Scientist: The target is elongation factor G (EF-G) from Bacteroidales: MGATHLDVYVDKIKLNNQSGTVCALNCRYKDGVDGEQKRTGATDSFPVGQNKTLDLNSLPELNELYNKGREVYVTAHVDVKAGKDDYADIWAKYKPNSEKGAEFTISGVINFTDVGFNGLID

The starting binder is: DSKKGTEMVVALIERVQREHGTTDNDALSDPLIAAVKKEFGVDLDDYNLANMLVPVKMYVAANQ

This is the structural model for those sequences.
Amino acid sequence: MGATHLDVYVDKIKLNNQSGTVCALNCRYKDGVDGEQKRTGATDSFPVGQNKTLDLNSLPELNELYNKGREVYVTAHVDVKAGKDDYADIWAKYKPNSEKGAEFTISGVINFTDVGFNGLID
Amino acid sequence: DSKKGTEMVVALIERVQREHGTTDNDALSDPLIAAVKKEFGVDLDDYNLANMLVPVKMYVAANQ
Repeated sequence: MGATHLDVYVDKIKLNNQSGTVCALNCRYKDGVDGEQKRTGATDSFPVGQNKTLDLNSLPELNELYNKGREVYVTAHVDVKAGKDDYADIWAKYKPNSEKGAEFTISGVINFTDVGFNGLID
Repeated sequence: DSKKGTEMVVALIERVQREHGTTDNDALSDPLIAAVKKEFGVDLDDYNLANMLVPVKMYVAANQ
């Protein structure tokens, strides 16, 4: 699958929309490296040239797992209007109040998108 | 490959422009939506089309 799992903690995910789509940002998460992948609720949709940040601290799905001592991995999942949903293959670890974010960019058009990892942000 | 997909969409737009004798994409909304549907199976509305044309325009400008 080619997924990369970073040993870094984040409490937010940011998506820059540089694609020809209207998109919405979800958190895609799993309990451990091999866990079942699930999604949270989405942000409002936003067009090309805009960005949104999802605050993970308020997400009960993530906090429930974290409070049970689980290793929660998170990445960007993008709902794409008039196209196929897409997601990144770079995962960070969730830790509440870690005050770092994982930043991503979606590019491309219609069914031909790519979600790339830009790096960590404060 | 998002670059390849963008190139295919650029080629489609240029074909529609030649067929209609204009480069005014606002005047070509219906034929562009129809062509995208035919070629890629994607149902665009006017808003999605406008969003798609933004990175297409930037791609064309960057490659001239």

Colleague: All the structures and binding outcomes here are computed predictions, not measurements.

Scientist: The binder's Thr6, in helix 1, only grazes target Gly108 and Val109. If I change Thr6 to Val, does predicted binding go down?

Colleague: No, it goes up, and this mutant becomes the parent. Val6 packs against both residues, and binder Ser2 gains hydrogen bonds to target Asp114. Replacing a hydroxyl with a methyl probably suits this nonpolar patch.

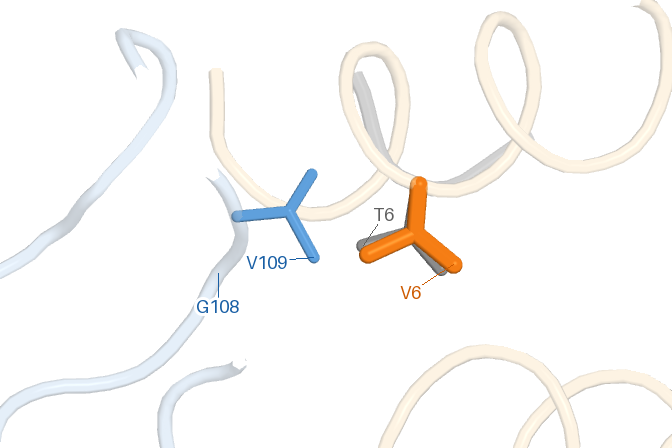
Binder Thr6 to Val beside target Gly108 and Val109, with the old side chain gray, the new one orange and target residues blue. Throughout, dashed lines are the polar contacts of just the one model drawn; some don't hold up in repeat predictions, and the text doesn't count them.

Scientist: Binder Tyr47, in helix 3, rests on target Val22. Would Tyr47 to Glu strengthen the modelled grip?

Colleague: No, it weakens the predicted grip. Glu47 still meets Val22, and binder Asn51 picks up target Thr21, but a carboxylate likely covers valine less well than an aromatic ring does.

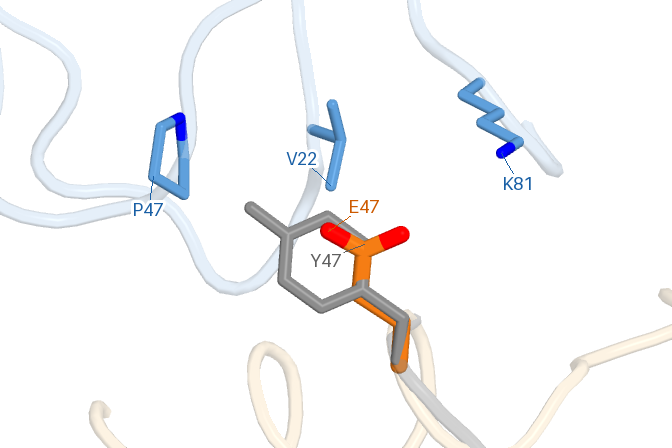
Binder Tyr47 to Glu, with target Val22, Pro47 and Lys81.

Scientist: The binder's loop residue Asp43 brushes target Ala82. Could Asp43 to Pro boost predicted affinity?

Colleague: No, it is expected to reduce it sharply. No reliable bound arrangement emerges; proline may restrict the loop's backbone unfavorably.

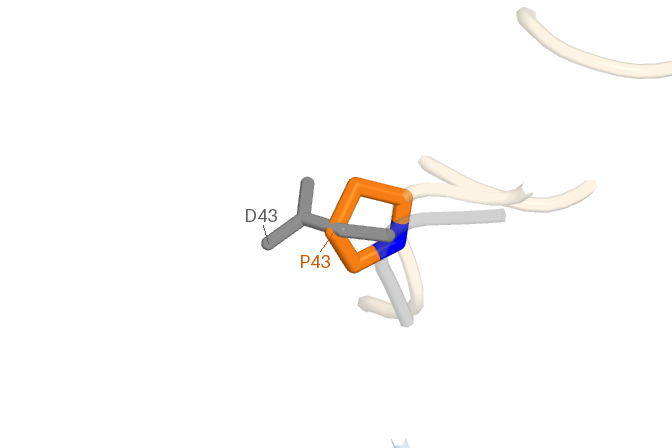
Binder Asp43 to Pro, with no target residue near enough to draw.

Scientist: Binder Val54, in helix 3, sits against target Val48. What does Val54 to Gln do to the complex's computed strength?

Colleague: It weakens the modelled complex greatly. Gln54 still touches Val48, and binder Asn51 gains a hydrogen bond to target Thr21. However, binder Met52 loses its backbone hydrogen bond with target Gly20, and binder Pro55 leaves target Val109. The longer, polar side chain may shift the helix.

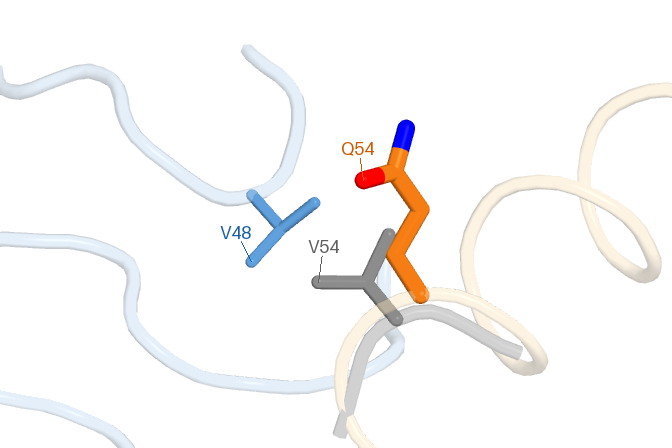
Binder Val54 to Gln, with target Val48.

Scientist: Binder Asn48, in helix 3, contacts target Ala82. With Asn48 to Glu, is predicted binding stronger or weaker?

Colleague: Neither; about equal, so Asn stays. Glu48 adds contact with target Lys81 but forms no salt bridge, which may be why the charge brings little.

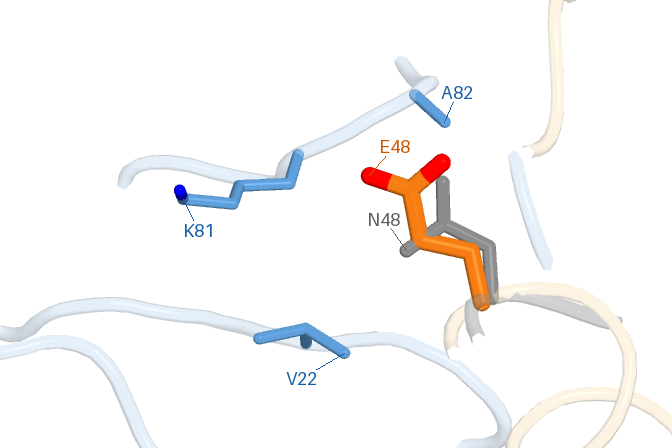
Binder Asn48 to Glu, with target Val22, Lys81 and Ala82.

Scientist: Leu44, in the binder's loop, skims target Ala82 and Ile110. Is the Leu44 to Met mutant predicted to bind less well than the parent?

Colleague: No, it is predicted to bind better, and becomes the parent. Met44 settles against Ile110, although binder Pro55 loses target Val109. Flexible, unbranched methionine probably reaches this hydrophobic surface more easily.

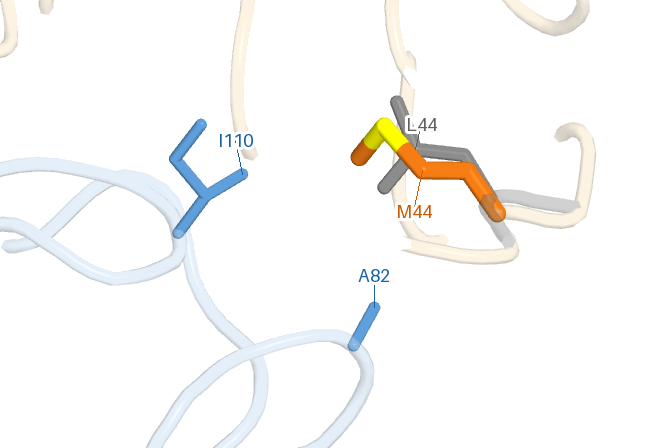
Binder Leu44 to Met, with target Ala82 and Ile110.

Scientist: Binder Ala34, in helix 2, has no lasting target contact. If I introduce Ala34 to Glu, does computed binding drop?

Colleague: No, the prediction holds steady, and Ala stays. Binder Pro55 loses target Ser19, but Glu34 also makes no consistent contact, which likely explains the tolerance.

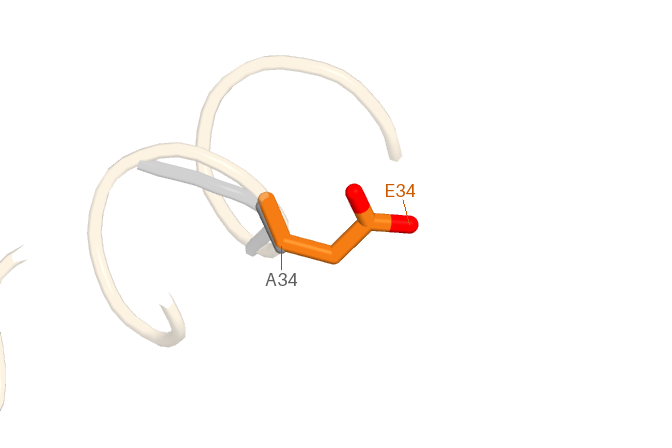
Binder Ala34 to Glu, with no target residue close enough to show.

Scientist: With Met44 in place, would changing binder Val54 to Gln, against target Val48, tighten the predicted grip?

Colleague: No, the modelled grip is again far weaker. The Val48 contact persists and binder Asn51 gains its bond to target Thr21, but binder Met52 trades its hydrogen bond with target Gly20 for simple packing. Binder Val9 and Val42 also lose target Val109 and Ile110, respectively. A compact hydrophobe here seems to help seat the whole binder.

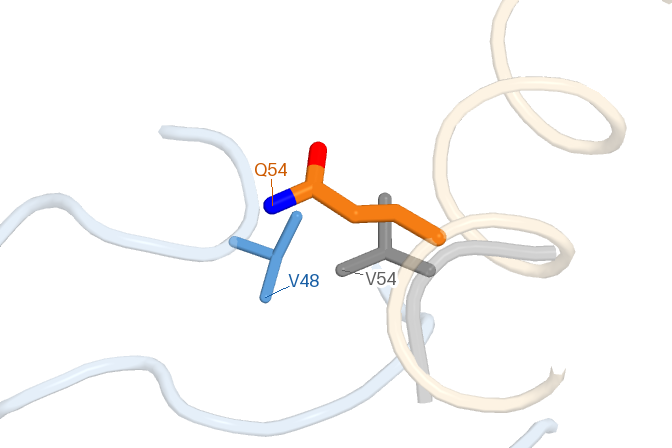
Binder Val54 to Gln, beside target Val48.

Scientist: And binder Tyr47, lying on target Val22: could Tyr47 to Glu boost this parent's expected affinity?

Colleague: No, predicted binding falls steeply, this time without a dependable bound structure. Both results suggest that the ring matters, though contacts cannot explain the larger penalty here.

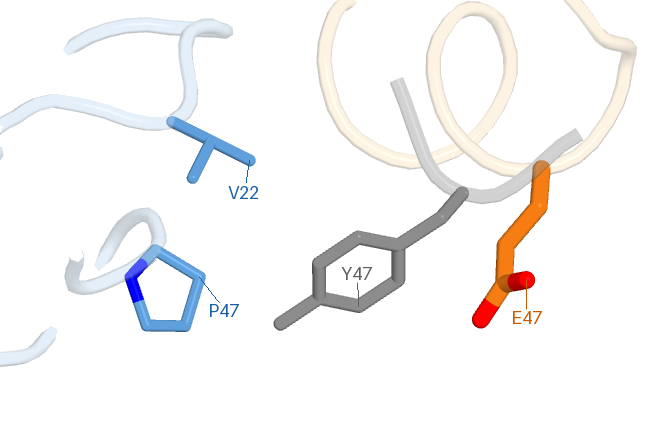
Binder Tyr47 to Glu, with target Val22 and Pro47.

Scientist: Back to binder Asn48, against target Ala82. What does Asn48 to Asp do to the modelled complex?

Colleague: It is predicted to strengthen it, and this mutant is the new parent. Asp48 keeps Ala82 and forms a salt bridge with target Lys81, as does binder Asp45. Binder Phe40 gains a backbone hydrogen bond to target Asn111, and binder Asn51 meets target Thr21. Aspartate apparently places its charge better than the longer glutamate.

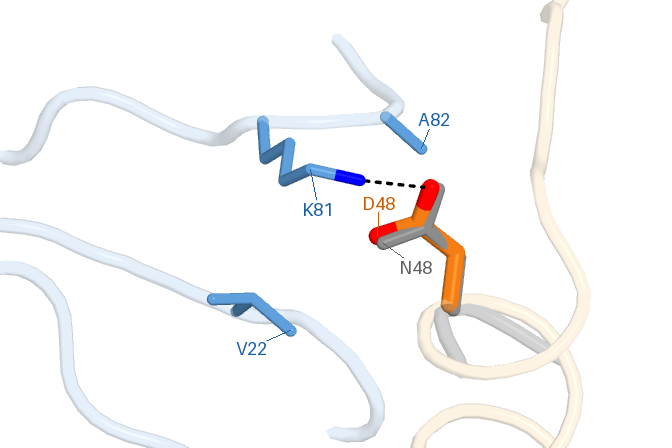
Binder Asn48 to Asp, with target Val22, Lys81 and Ala82.

Scientist: Binder Val36, in helix 2, makes no persistent target contact. Pick the word for predicted binding after Val36 to Ala: stronger or weaker?

Colleague: Weaker. Ala36 makes none either, so contacts don't explain it. The smaller side chain may loosen the binder's own packing.

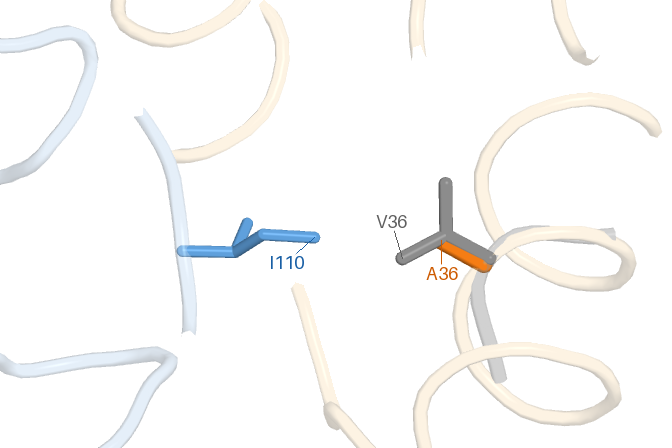
Binder Val36 to Ala, with target Ile110.

Scientist: Binder Val6 covers target Gly108 and Val109. Is the Val6 to Ala mutant expected to bind less well than the parent?

Colleague: Yes, far less well in the prediction. Ala6 merely grazes Val109, and binder Ser2 loses target Thr113 and its hydrogen bonds to target Asp114, though binder Met52 gains target Ile110. Taken with threonine, this suggests the position needs both bulk and nonpolar character.

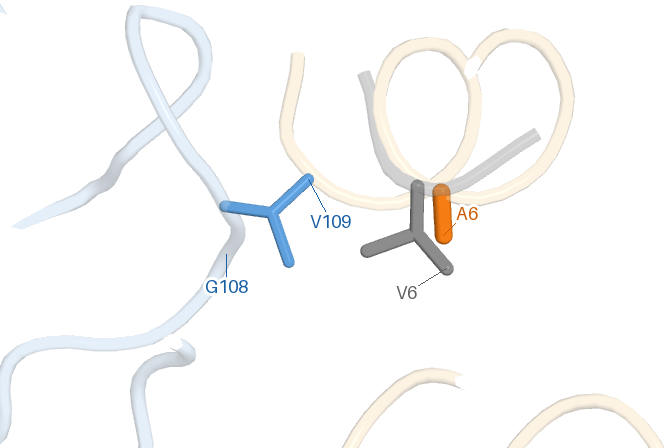
Binder Val6 to Ala, with target Gly108 and Val109.

Scientist: Binder Gly5, in helix 1, lightly touches target Val109 and Phe112. If I introduce Gly5 to Met, does predicted binding go down?

Colleague: Yes, it drops a long way, and the binder's placement becomes uncertain. There may be no room for a long side chain where the helix meets the target.

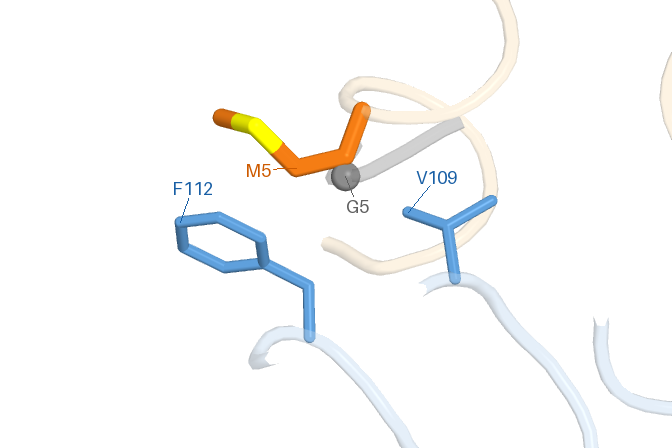
Binder Gly5 to Met, with target Val109 and Phe112.

Scientist: Binder Phe40, in helix 2, presses on target Ile110 and Phe112, with a backbone hydrogen bond to target Asn111. Would Phe40 to Met strengthen the computed grip?

Colleague: No, it is predicted to weaken it severely, leaving no trustworthy arrangement to inspect. Methionine is hydrophobic too, so the ring's broad, rigid shape probably matters.

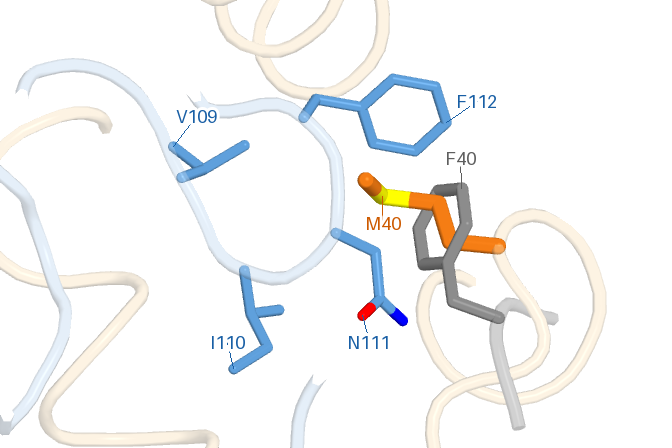
Binder Phe40 to Met, with target Val109, Ile110, Asn111 and Phe112.

Scientist: Binder Asp48 touches target Ala82 and pairs with target Lys81. Could Asp48 to Glu boost modelled affinity?

Colleague: No, a large loss is predicted. Glu48 keeps only Ala82. Both salt bridges to Lys81 disappear, along with binder Phe40's bond to target Asn111 and binder Asn51's contact with target Thr21. The charge is unchanged, so the extra methylene likely spoils the geometry.

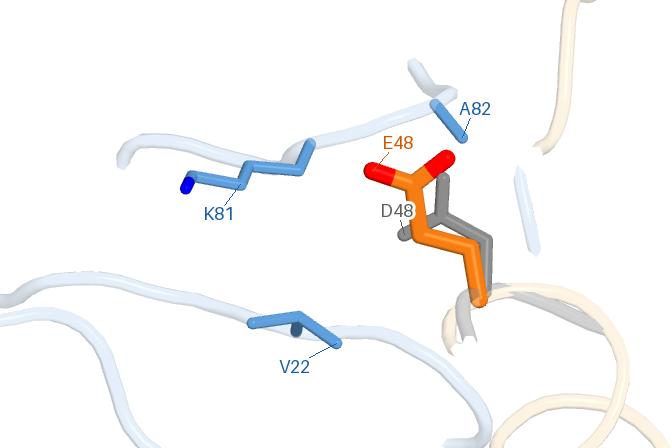
Binder Asp48 to Glu, with target Val22, Lys81 and Ala82.

Scientist: Asp1, at the binder's N-terminus, brushes target Phe112 and Asp114. What does Asp1 to Glu do to the complex's predicted strength?

Colleague: Nothing notable, so Asp stays. Glu1 lies against Phe112, but a contact from a presumably mobile chain end may add little.

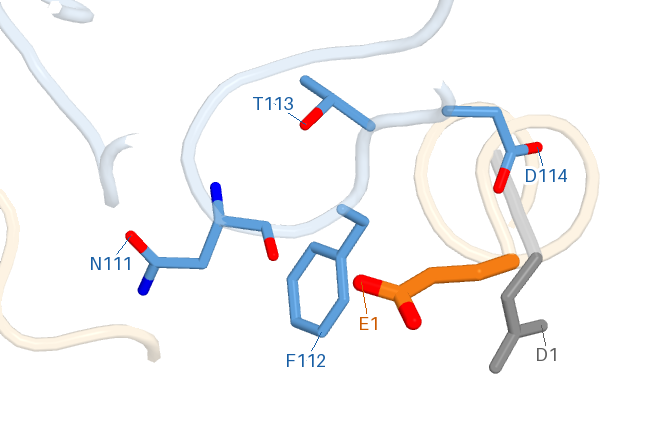
Binder Asp1 to Glu, with target Asn111, Phe112, Thr113 and Asp114.

Scientist: Binder Asp43 just reaches target Ala82 from its loop. Is computed binding stronger or weaker with Asp43 to Tyr?

Colleague: Neither; it is predicted to be about equal, and the parent stands. Tyr43 also only skims Ala82, while binder Phe40 loses its bond to target Asn111. Tolerance of tyrosine suggests that proline's penalty comes from the backbone rather than the lost charge.

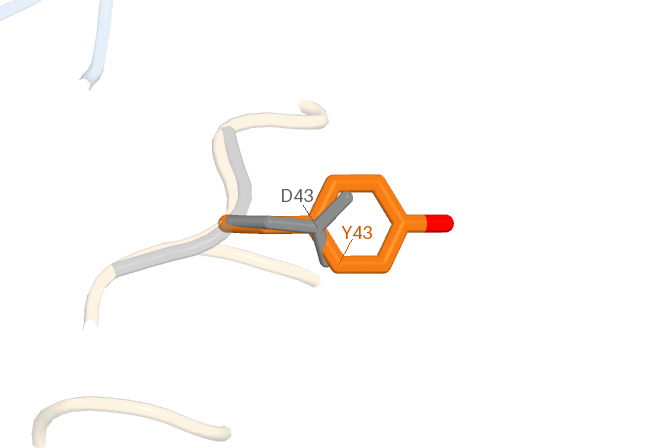
Binder Asp43 to Tyr, with no target residue within drawing range.

Scientist: Which design comes out best overall?

Colleague: The one combining Thr6 to Val, Leu44 to Met and Asn48 to Asp, predicted to bind far better than the start: DSKKGVEMVVALIERVQREHGTTDNDALSDPLIAAVKKEFGVDMDDYDLANMLVPVKMYVAANQ

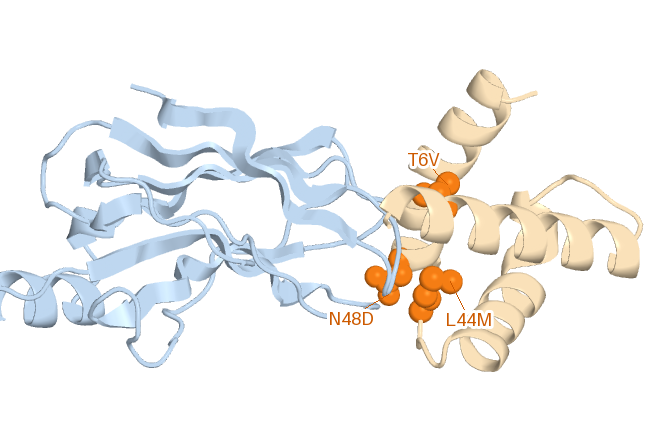
The whole final complex, with the target pale blue, the binder pale orange and side chains that differ from the start as orange spheres.

Scientist: So what does this target want from a binder?

Colleague: The predictions favor closely fitted nonpolar side chains against its loops. Along target Gly108 to Phe112, that means binder Val6, aromatic Phe40 and flexible Met44, alongside the untested Met8, Val9 and Val42. Binder helix 3 does best with aromatic Tyr47 on target Val22 and compact Val54 on target Val48.

Among polar contacts, they favor short, acidic Asp48 joining Asp45 on the binder to pair with target Lys81. Binder Ser2, Asn51 and Met52 supply hydrogen bonds to target Asp114, Val48 and Gly20, respectively.

Binder positions 1, 34 and 43 accept some variation. The predictions argue against proline at 43, bulk at 5, alanine at 6 or 36, losing the rings at 40 or 47, glutamine at 54, and lengthening the aspartate at 48.